Biochemist: The target is a ribosomal subunit interface protein from Alcaligenaceae, possibly one domain of it. The site is a face of strands with adjoining loops, and the binder is a nanobody, numbered sequentially rather than by an antibody scheme.

Target: MQIQINTDSHIQSSTELRERATAIIQQELKHQQQHLTRVELHLSDVNSGKSGAADKRCLIEARPAGLNPLSAEHKAPDIQLAITEAARQLNRALNTAIAKANSK

Starting nanobody: QVQLVESGGGSVQAGGSLRLSCAASGSISSFYAVGWFRQAPGKEREGVAALRISWDYPYYANSVKGRFTVSLDNAKNTVYLQMNSLKPEDTALYYCAARRPPSIGFLEPEKYSYWGQGTQVTVSA

Structure prediction before any mutation:
């Protein structure tokens, strides 16, 4: 599975961030590899002027084989948490779409 | 800095066709999405069609599915809206819009930051 990671100007892209994001996605989507060859992450810092707010955002996009594109997003105070929860939401959406396609 | 210029509007009888063009002053491949929106008199602006640019993947409002097609010509730096089987209800000022930040909601006008001036489409009964 290829993982493309994009950051906005408020999120500093680093090798460490890319490695952690990759590891999270590989773990959370580990059972989806037969349906997914590529996912795209979009990481951003929103509401940066508000103290204590969930200001990190992850949008994850996927084009599963034989299915319409799916996406999920989550905001959290921590970028790793935003990535983790967005990936879990995408995994649930994938499971639902695959089950619907198979059980008809 | 980024300018969008629509063209191709005009008057046509019901059942006819028009093709709208949206030319960008900057590289259109730098946008996350380009969308077409319309506003009829007395109504709110609504999403018609959008293209997720790097995927070349279209999204359509239910009211235009099967009749309208959005497409990209990278060489001409232009997004098109082919409108077939036009109805009087399609009469509106049509806008091209673009955005760079990725987000869900391809047909939501509030998600777009760059707007053209609009081109009028009038469909006679």
């Amino acid at each position: 599975m290829q993982i493309q990671i994009n950051t906005d100007s408020h999120i500093q892209s680093s090798t460490e961030l890319r490695e952690r994001a990759t590891a999270i996605i590989q773990q959370e989507l580990k059972h989806q590899q037969q349906h997914l060859t590529r996912v795209e992450l979009h990481l951003s810092d929103v509401n940066s002027g508000k103290s204590g707010a969930a200001d990190k955002r992850c949008l994850i996009e996927a084009r599963p084989a034989g299915l319409n594109p799916l996406s999920a997003e989550h905001k959290a105070p921590d970028i790793q948490l935003a990535i983790t929860e967005a990936a879990r939401q995408l995994n649930r959406a994938l499971n639902t779409a695959i089950a619907k396609a198979n059980s008809k | 800095q980024v300018q969008l210029v629509e063209s191709g509007g005009g008057s046509v009888q019901a059942g006819g066709s028009l093709r709208l063009s949206c030319a960008a002053s900057g590289s259109i491949s730098s946008f996350y999405a380009v969308g077409w929106f319309r506003q009829a008199p007395g109504k709110e602006r609504e999403g018609v069609a959008a293209l997720r640019i790097s995927w070349d993947y279209p999204y359509y409002a239910n009211s235009v599915k099967g009749r309208f097609t959005v497409s990209l010509d990278n060489a001409k730096n232009t997004v098109y809206l082919q409108m077939n089987s036009l109805k009087p209800e399609d009469t509106a000022l049509y806008y091209c819009a673009a955005r760079r930040p990725p987000s869900i909601g391809f047909l939501e006008p509030e998600k777009y930051s760059y707007w053209g001036q609009g081109t009028q489409v009038t469909v006679s009964a």

How do they meet?

Structural biologist: All structures and outcomes here come from computation, not experiment. The binder's Arg52, in CDR2, forms salt bridges with target Glu40 and Glu61. Trp55 hydrogen-bonds to Glu40 and lies against both glutamates, Arg63 and Pro69, while Tyr57 also rests on Pro69. In CDR1, Tyr32 touches and hydrogen-bonds to Glu61. In CDR3, Pro102 sits against target His42 and makes a backbone hydrogen bond to Arg57, and Ile104 covers Leu59, Ala72 and Glu73. Each design mutates the incumbent, the best binder so far.

Biochemist: What happens with proline 102 to isoleucine and isoleucine 104 to serine?

Structural biologist: The design comes out far behind in the prediction, with no reliable pose. Proline's ring restrains CDR3 beside target His42, and serine offers little surface to Leu59, so either mutation could be responsible.

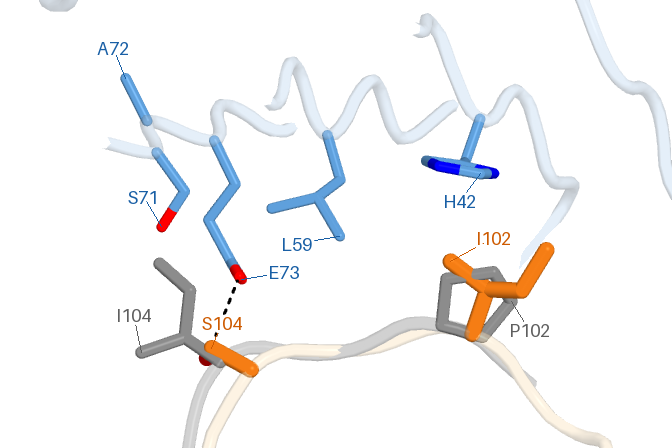
Proline 102 to isoleucine and isoleucine 104 to serine near target His42 and Leu59, with old side chains gray, new ones orange and target residues blue. Each close-up shows one of several predicted models, with close polar atoms joined by dashes; a bond that most other predictions lack is treated as absent in the text.

Biochemist: And arginine 52 to leucine with tyrosine 57 to valine?

Structural biologist: Predicted binding is greatly reduced, and the binder's placement is uncertain. Leucine cannot form salt bridges with target Glu40 and Glu61, and valine may be too short to reach Pro69.

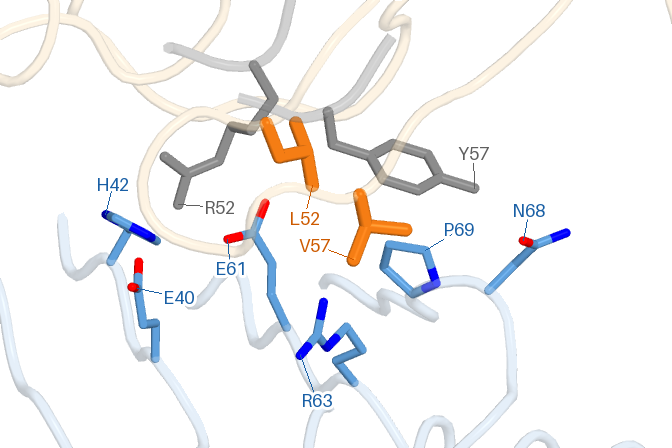
Arginine 52 to leucine and tyrosine 57 to valine, with target Glu40, Glu61 and Pro69.

Biochemist: How about arginine 52 to lysine and proline 102 to tryptophan?

Structural biologist: Computed binding goes down, with no dependable structure. Lysine keeps the charge but lacks arginine's broad head for bridging two glutamates, while tryptophan may crowd target His42.

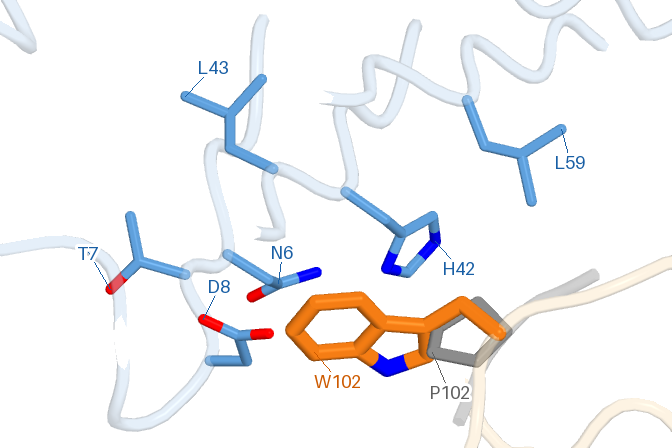
Proline 102 to tryptophan, near target His42, Leu43 and Leu59.

Biochemist: Tryptophan 55 to glycine, together with isoleucine 104 to alanine?

Structural biologist: The calculation strongly disfavors it and settles on no pose. Glycine removes the ring between target Glu40 and Pro69, and alanine shortens the side chain over Leu59, probably weakening both patches.

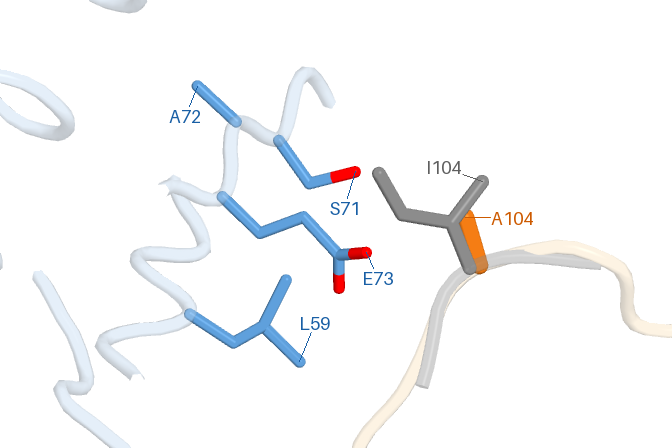
Isoleucine 104 to alanine, overlaid on the earlier pose, with target Leu59, Ala72 and Glu73.

Biochemist: What of tryptophan 55 to phenylalanine and isoleucine 104 to arginine?

Structural biologist: It is inferior by the score. Phe55 lies against target Arg38, Glu40, Glu61 and Ala62, losing the Glu40 hydrogen bond and the contacts with Arg63 and Pro69. Arg104 trades isoleucine's packing for a hydrogen bond to Ser71. The binder's Tyr32 and Arg52 now also reach target His42, and its Ser54 backbone bonds to Arg38, but these gains apparently fail to compensate.

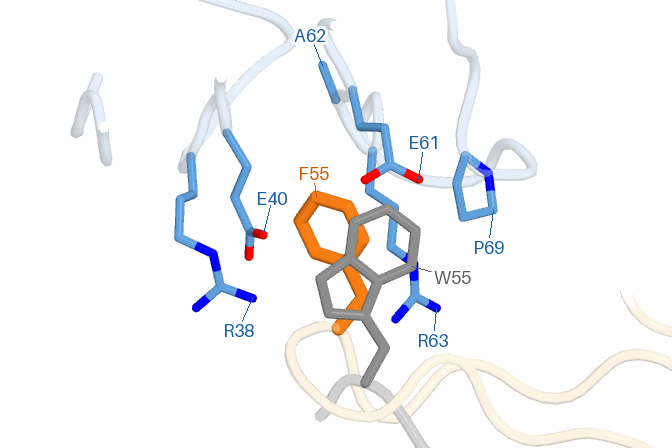
Tryptophan 55 to phenylalanine, with target Arg38, Glu40, Glu61 and Pro69.

Biochemist: Suppose we combine tyrosine 32 to phenylalanine with arginine 52 to leucine?

Structural biologist: Computed binding drops sharply, and the arrangement is unresolved. Target Glu61 would lose both the tyrosine hydroxyl and the arginine charge, and a carboxylate is costly to bury without partners.

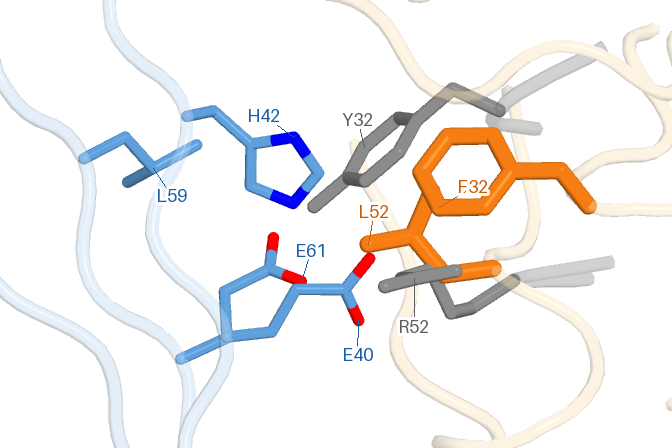
Tyrosine 32 to phenylalanine and arginine 52 to leucine, near target Glu40 and Glu61.

Biochemist: What about isoleucine 104 to proline and phenylalanine 106 to leucine?

Structural biologist: That pair is far inferior by the score and yields no trustworthy pose. Phe106 only grazes target Glu61, though it may support CDR3. Proline could bend that loop away from Leu59 and Ala72.

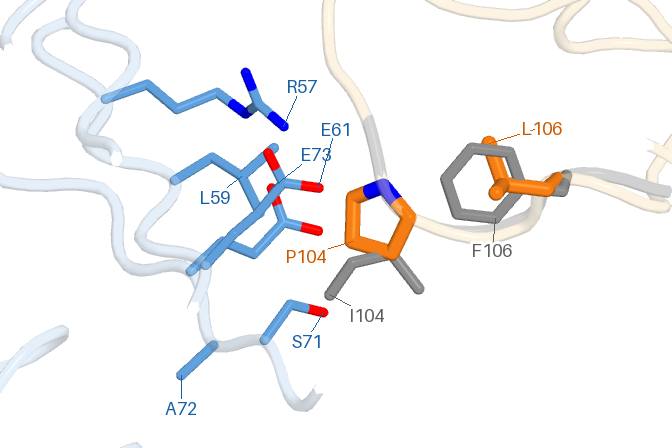
Isoleucine 104 to proline and phenylalanine 106 to leucine, with target Leu59, Glu61 and Ala72.

Biochemist: And arginine 99 to lysine with proline 101 to arginine?

Structural biologist: Predicted binding is improved, making this the incumbent. Neither CDR3 position touches the target consistently, before or after, so contacts do not explain it. Loop shape or charge might.

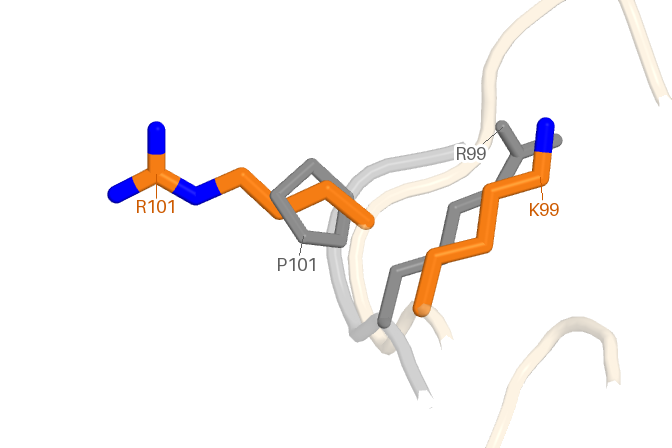
Arginine 99 to lysine and proline 101 to arginine, with no target residue near enough to draw.

Biochemist: How does tyrosine 59 to phenylalanine fare with glutamate 108 to lysine?

Structural biologist: It comes out ahead in the prediction, and both mutations are carried forward. The binder's position 59, in CDR2, loses a faint contact with target Pro69, and 108, in CDR3, has no lasting contact either way. Added positive charge might suit the site's glutamates, but no contact accounts for the gain.

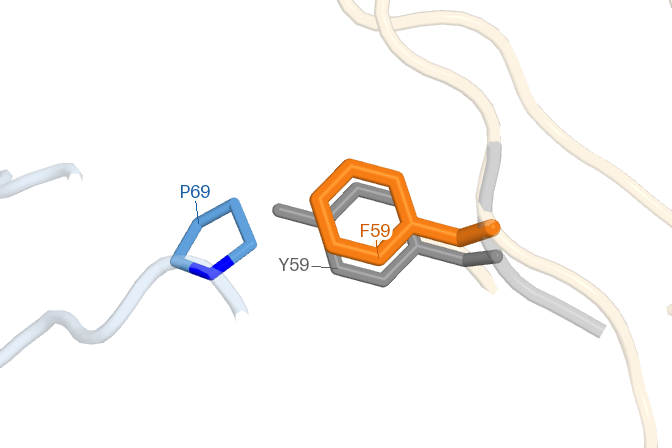
Tyrosine 59 to phenylalanine, near target Pro69.

Biochemist: Isoleucine 53 to valine, plus isoleucine 104 to glutamine?

Structural biologist: The calculation favors this design, which becomes the incumbent. Position 53, in CDR2, stays clear of the target. Ile104 by now touches target Leu59, Ser71, Ala72 and Glu73. Gln104 gives up Glu73 but keeps Leu59 and Ala72, and hydrogen-bonds to Ser71's side chain and backbone. Combining packing with polar bonds plausibly helps, although Val53 may contribute.

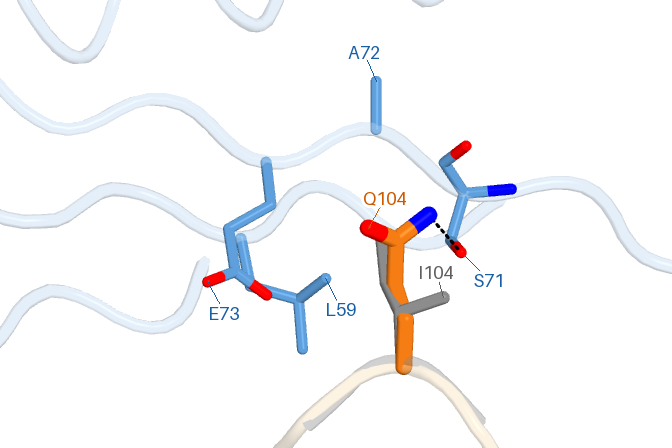
Isoleucine 104 to glutamine, with target Leu59, Ser71, Ala72 and Glu73.

Biochemist: What comes of tryptophan 55 to phenylalanine and proline 102 to serine?

Structural biologist: The design falls far behind the incumbent in the prediction, without a credible pose. Phenylalanine has no ring NH to offer target Glu40, and serine may loosen the loop at His42 and Arg57.

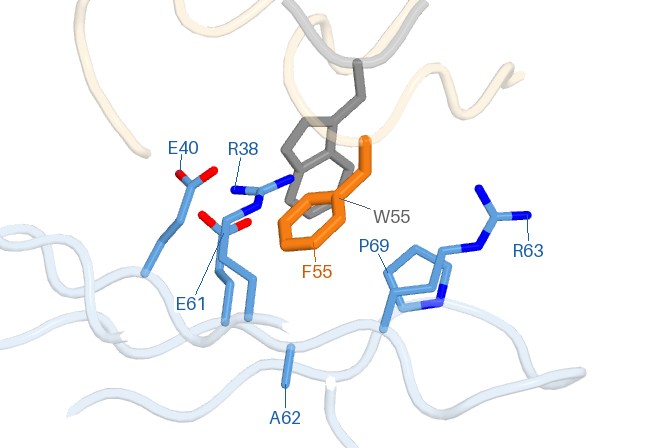
Tryptophan 55 to phenylalanine, near target Glu40, Glu61, Arg63 and Pro69.

Biochemist: And arginine 52 to tyrosine with tyrosine 57 to threonine?

Structural biologist: Computed binding goes down steeply, leaving the docking unclear. Tyrosine can donate a hydrogen bond but cannot offset the charge of target Glu40 and Glu61. Threonine offers Pro69 no aromatic face.

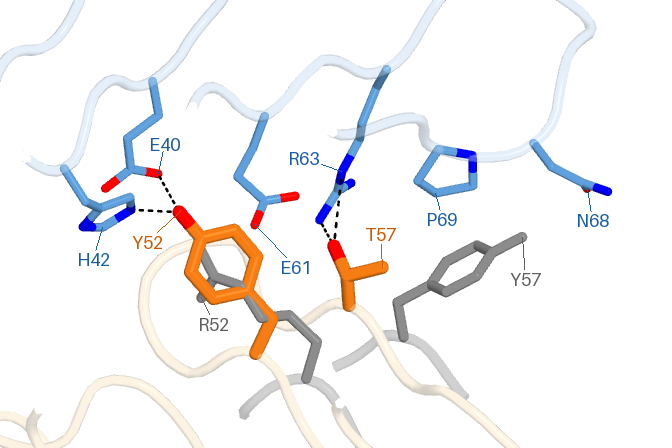
Arginine 52 to tyrosine and tyrosine 57 to threonine, with target Glu40, Glu61 and Pro69.

Biochemist: How about tryptophan 55 to aspartate and serine 103 to tyrosine?

Structural biologist: It is heavily disfavored by the calculation, and no firm pose emerges. Aspartate would put negative charge beside target Glu40 and Glu61. Ser103, in CDR3, only brushes Arg57, Leu59 and Glu73, where tyrosine may not fit.

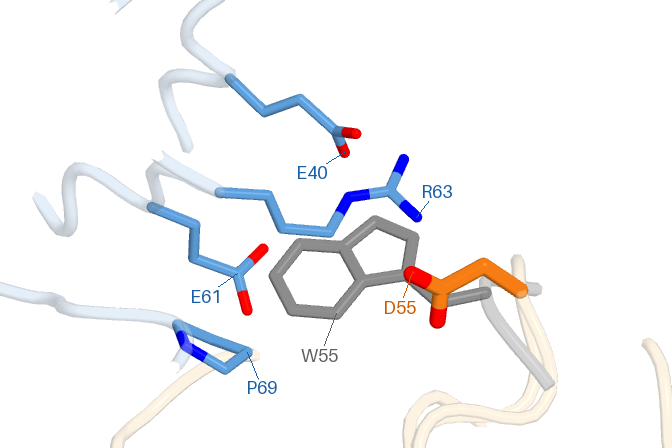
Tryptophan 55 to aspartate, overlaid on the earlier pose, with target Glu40, Glu61 and Arg63.

Biochemist: What does arginine 52 to leucine do alongside arginine 101 to glycine?

Structural biologist: Predicted binding is much reduced, with no reliable placement. In the incumbent, the binder's Arg101 lies near target Arg57, so glycine would remove a possible repulsion. Any relief seems outweighed by losing the salt bridges to Glu40 and Glu61, or by a floppier CDR3.

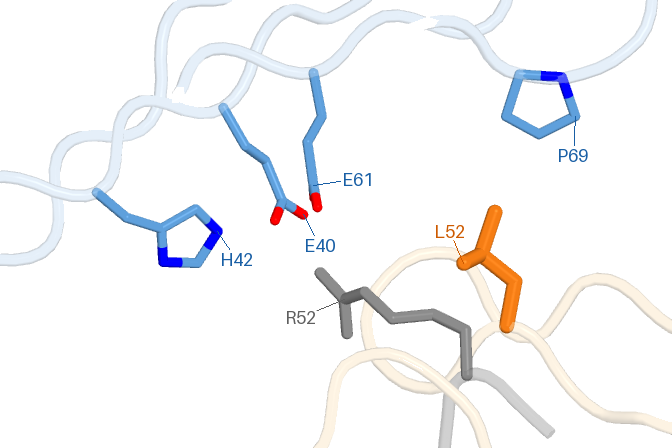
Arginine 52 to leucine, near target Glu40, His42 and Glu61.

Biochemist: Proline 102 to leucine, with serine 103 to arginine?

Structural biologist: By the score this is far inferior, and its pose is uncertain. Leucine lacks the ring that may hold the backbone toward target Arg57. Arg103 could pair with Glu73, but could equally be repelled by Arg57.

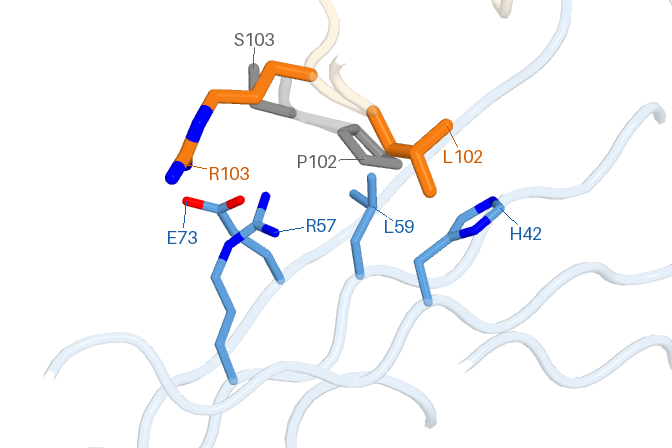
Proline 102 to leucine and serine 103 to arginine, with target His42, Arg57 and Glu73.

Biochemist: What about tryptophan 55 to glutamine and phenylalanine 106 to tyrosine?

Structural biologist: It trails by a wide margin in the prediction and has no settled pose. Glutamine could still hydrogen-bond to target Glu40, but lacks the broad surface that reaches Arg63 and Pro69. The effect of Tyr106's added hydroxyl near Glu61 cannot be separated out.

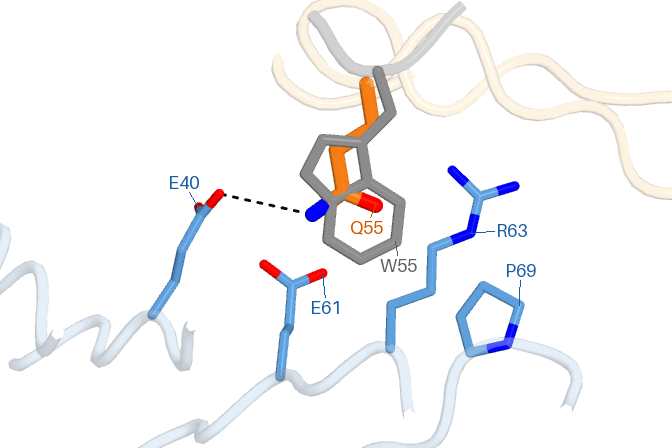
Tryptophan 55 to glutamine, with target Glu40, Arg63 and Pro69.

Biochemist: And glutamine 104 to leucine with serine 113 to aspartate?

Structural biologist: Computed binding goes far down. Leu104 lies against target Leu59 and Glu73, but loses Ala72 and the hydrogen bonds to Ser71, suggesting that hydrophobicity alone is not enough there. Asp113, in CDR3, makes no persistent contact, nor does the serine it replaces, though its charge could matter.

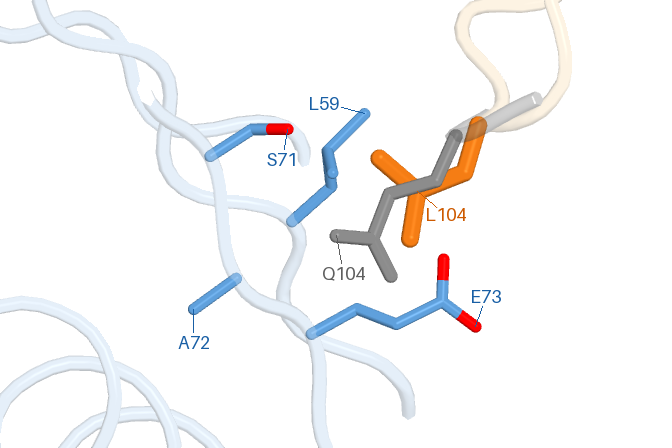
Glutamine 104 to leucine, with target Leu59, Ser71, Ala72 and Glu73.

Biochemist: How does tyrosine 32 to histidine do with tyrosine 57 to aspartate?

Structural biologist: The calculation strongly disfavors the pair and cannot place the binder with confidence. The shorter histidine may miss target Glu61, and aspartate is a poor match for Pro69's nonpolar ring.

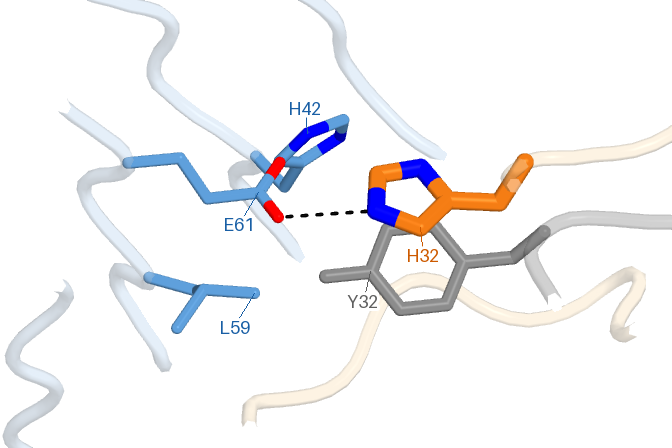
Tyrosine 32 to histidine, near target His42, Leu59 and Glu61.

Biochemist: Which design is best overall?

Structural biologist: The one carrying Val53, Phe59, Lys99, Arg101, Gln104 and Lys108. Its predicted binding is greatly improved over the start, and its interface is modelled with confidence.

Final nanobody: QVQLVESGGGSVQAGGSLRLSCAASGSISSFYAVGWFRQAPGKEREGVAALRVSWDYPFYANSVKGRFTVSLDNAKNTVYLQMNSLKPEDTALYYCAAKRRPSQGFLKPEKYSYWGQGTQVTVSA

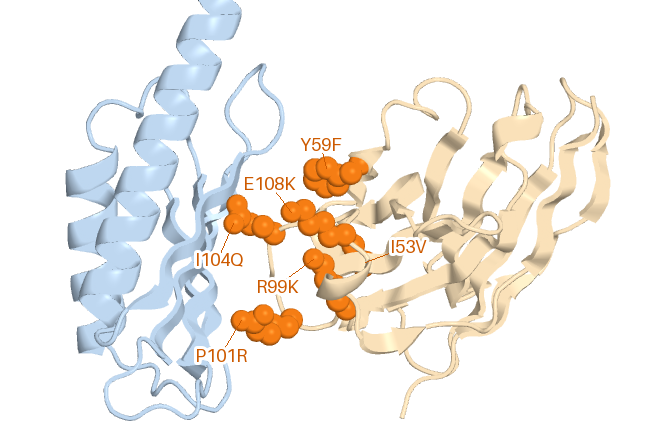
The whole final complex, with the target pale blue, the binder pale orange and side chains that differ from the start as orange spheres.

Biochemist: So what does this target want from a binder?

Structural biologist: The predictions favor keeping the starting core, although every mutation comes paired, so individual roles are inferred. Target Glu40 and Glu61 appear to want a positive charge and hydrogen-bond donors: the binder's Arg52 spanning both, Tyr32 at Glu61 and Trp55 at Glu40. The broad rings of Trp55 and Tyr57 suit target Pro69, and compact, rigid Pro102 suits His42. At binder position 104, the favored side chain is glutamine, which can lie against target Leu59 and Ala72 while bonding to Ser71.

Positions at the fringe seem to leave room for change, including added positive charge, for reasons the contacts leave open. The predictions argue against replacing Arg52 or Pro102, shrinking the aromatics at 32, 55 and 57, or putting an acid beside the target's two glutamates.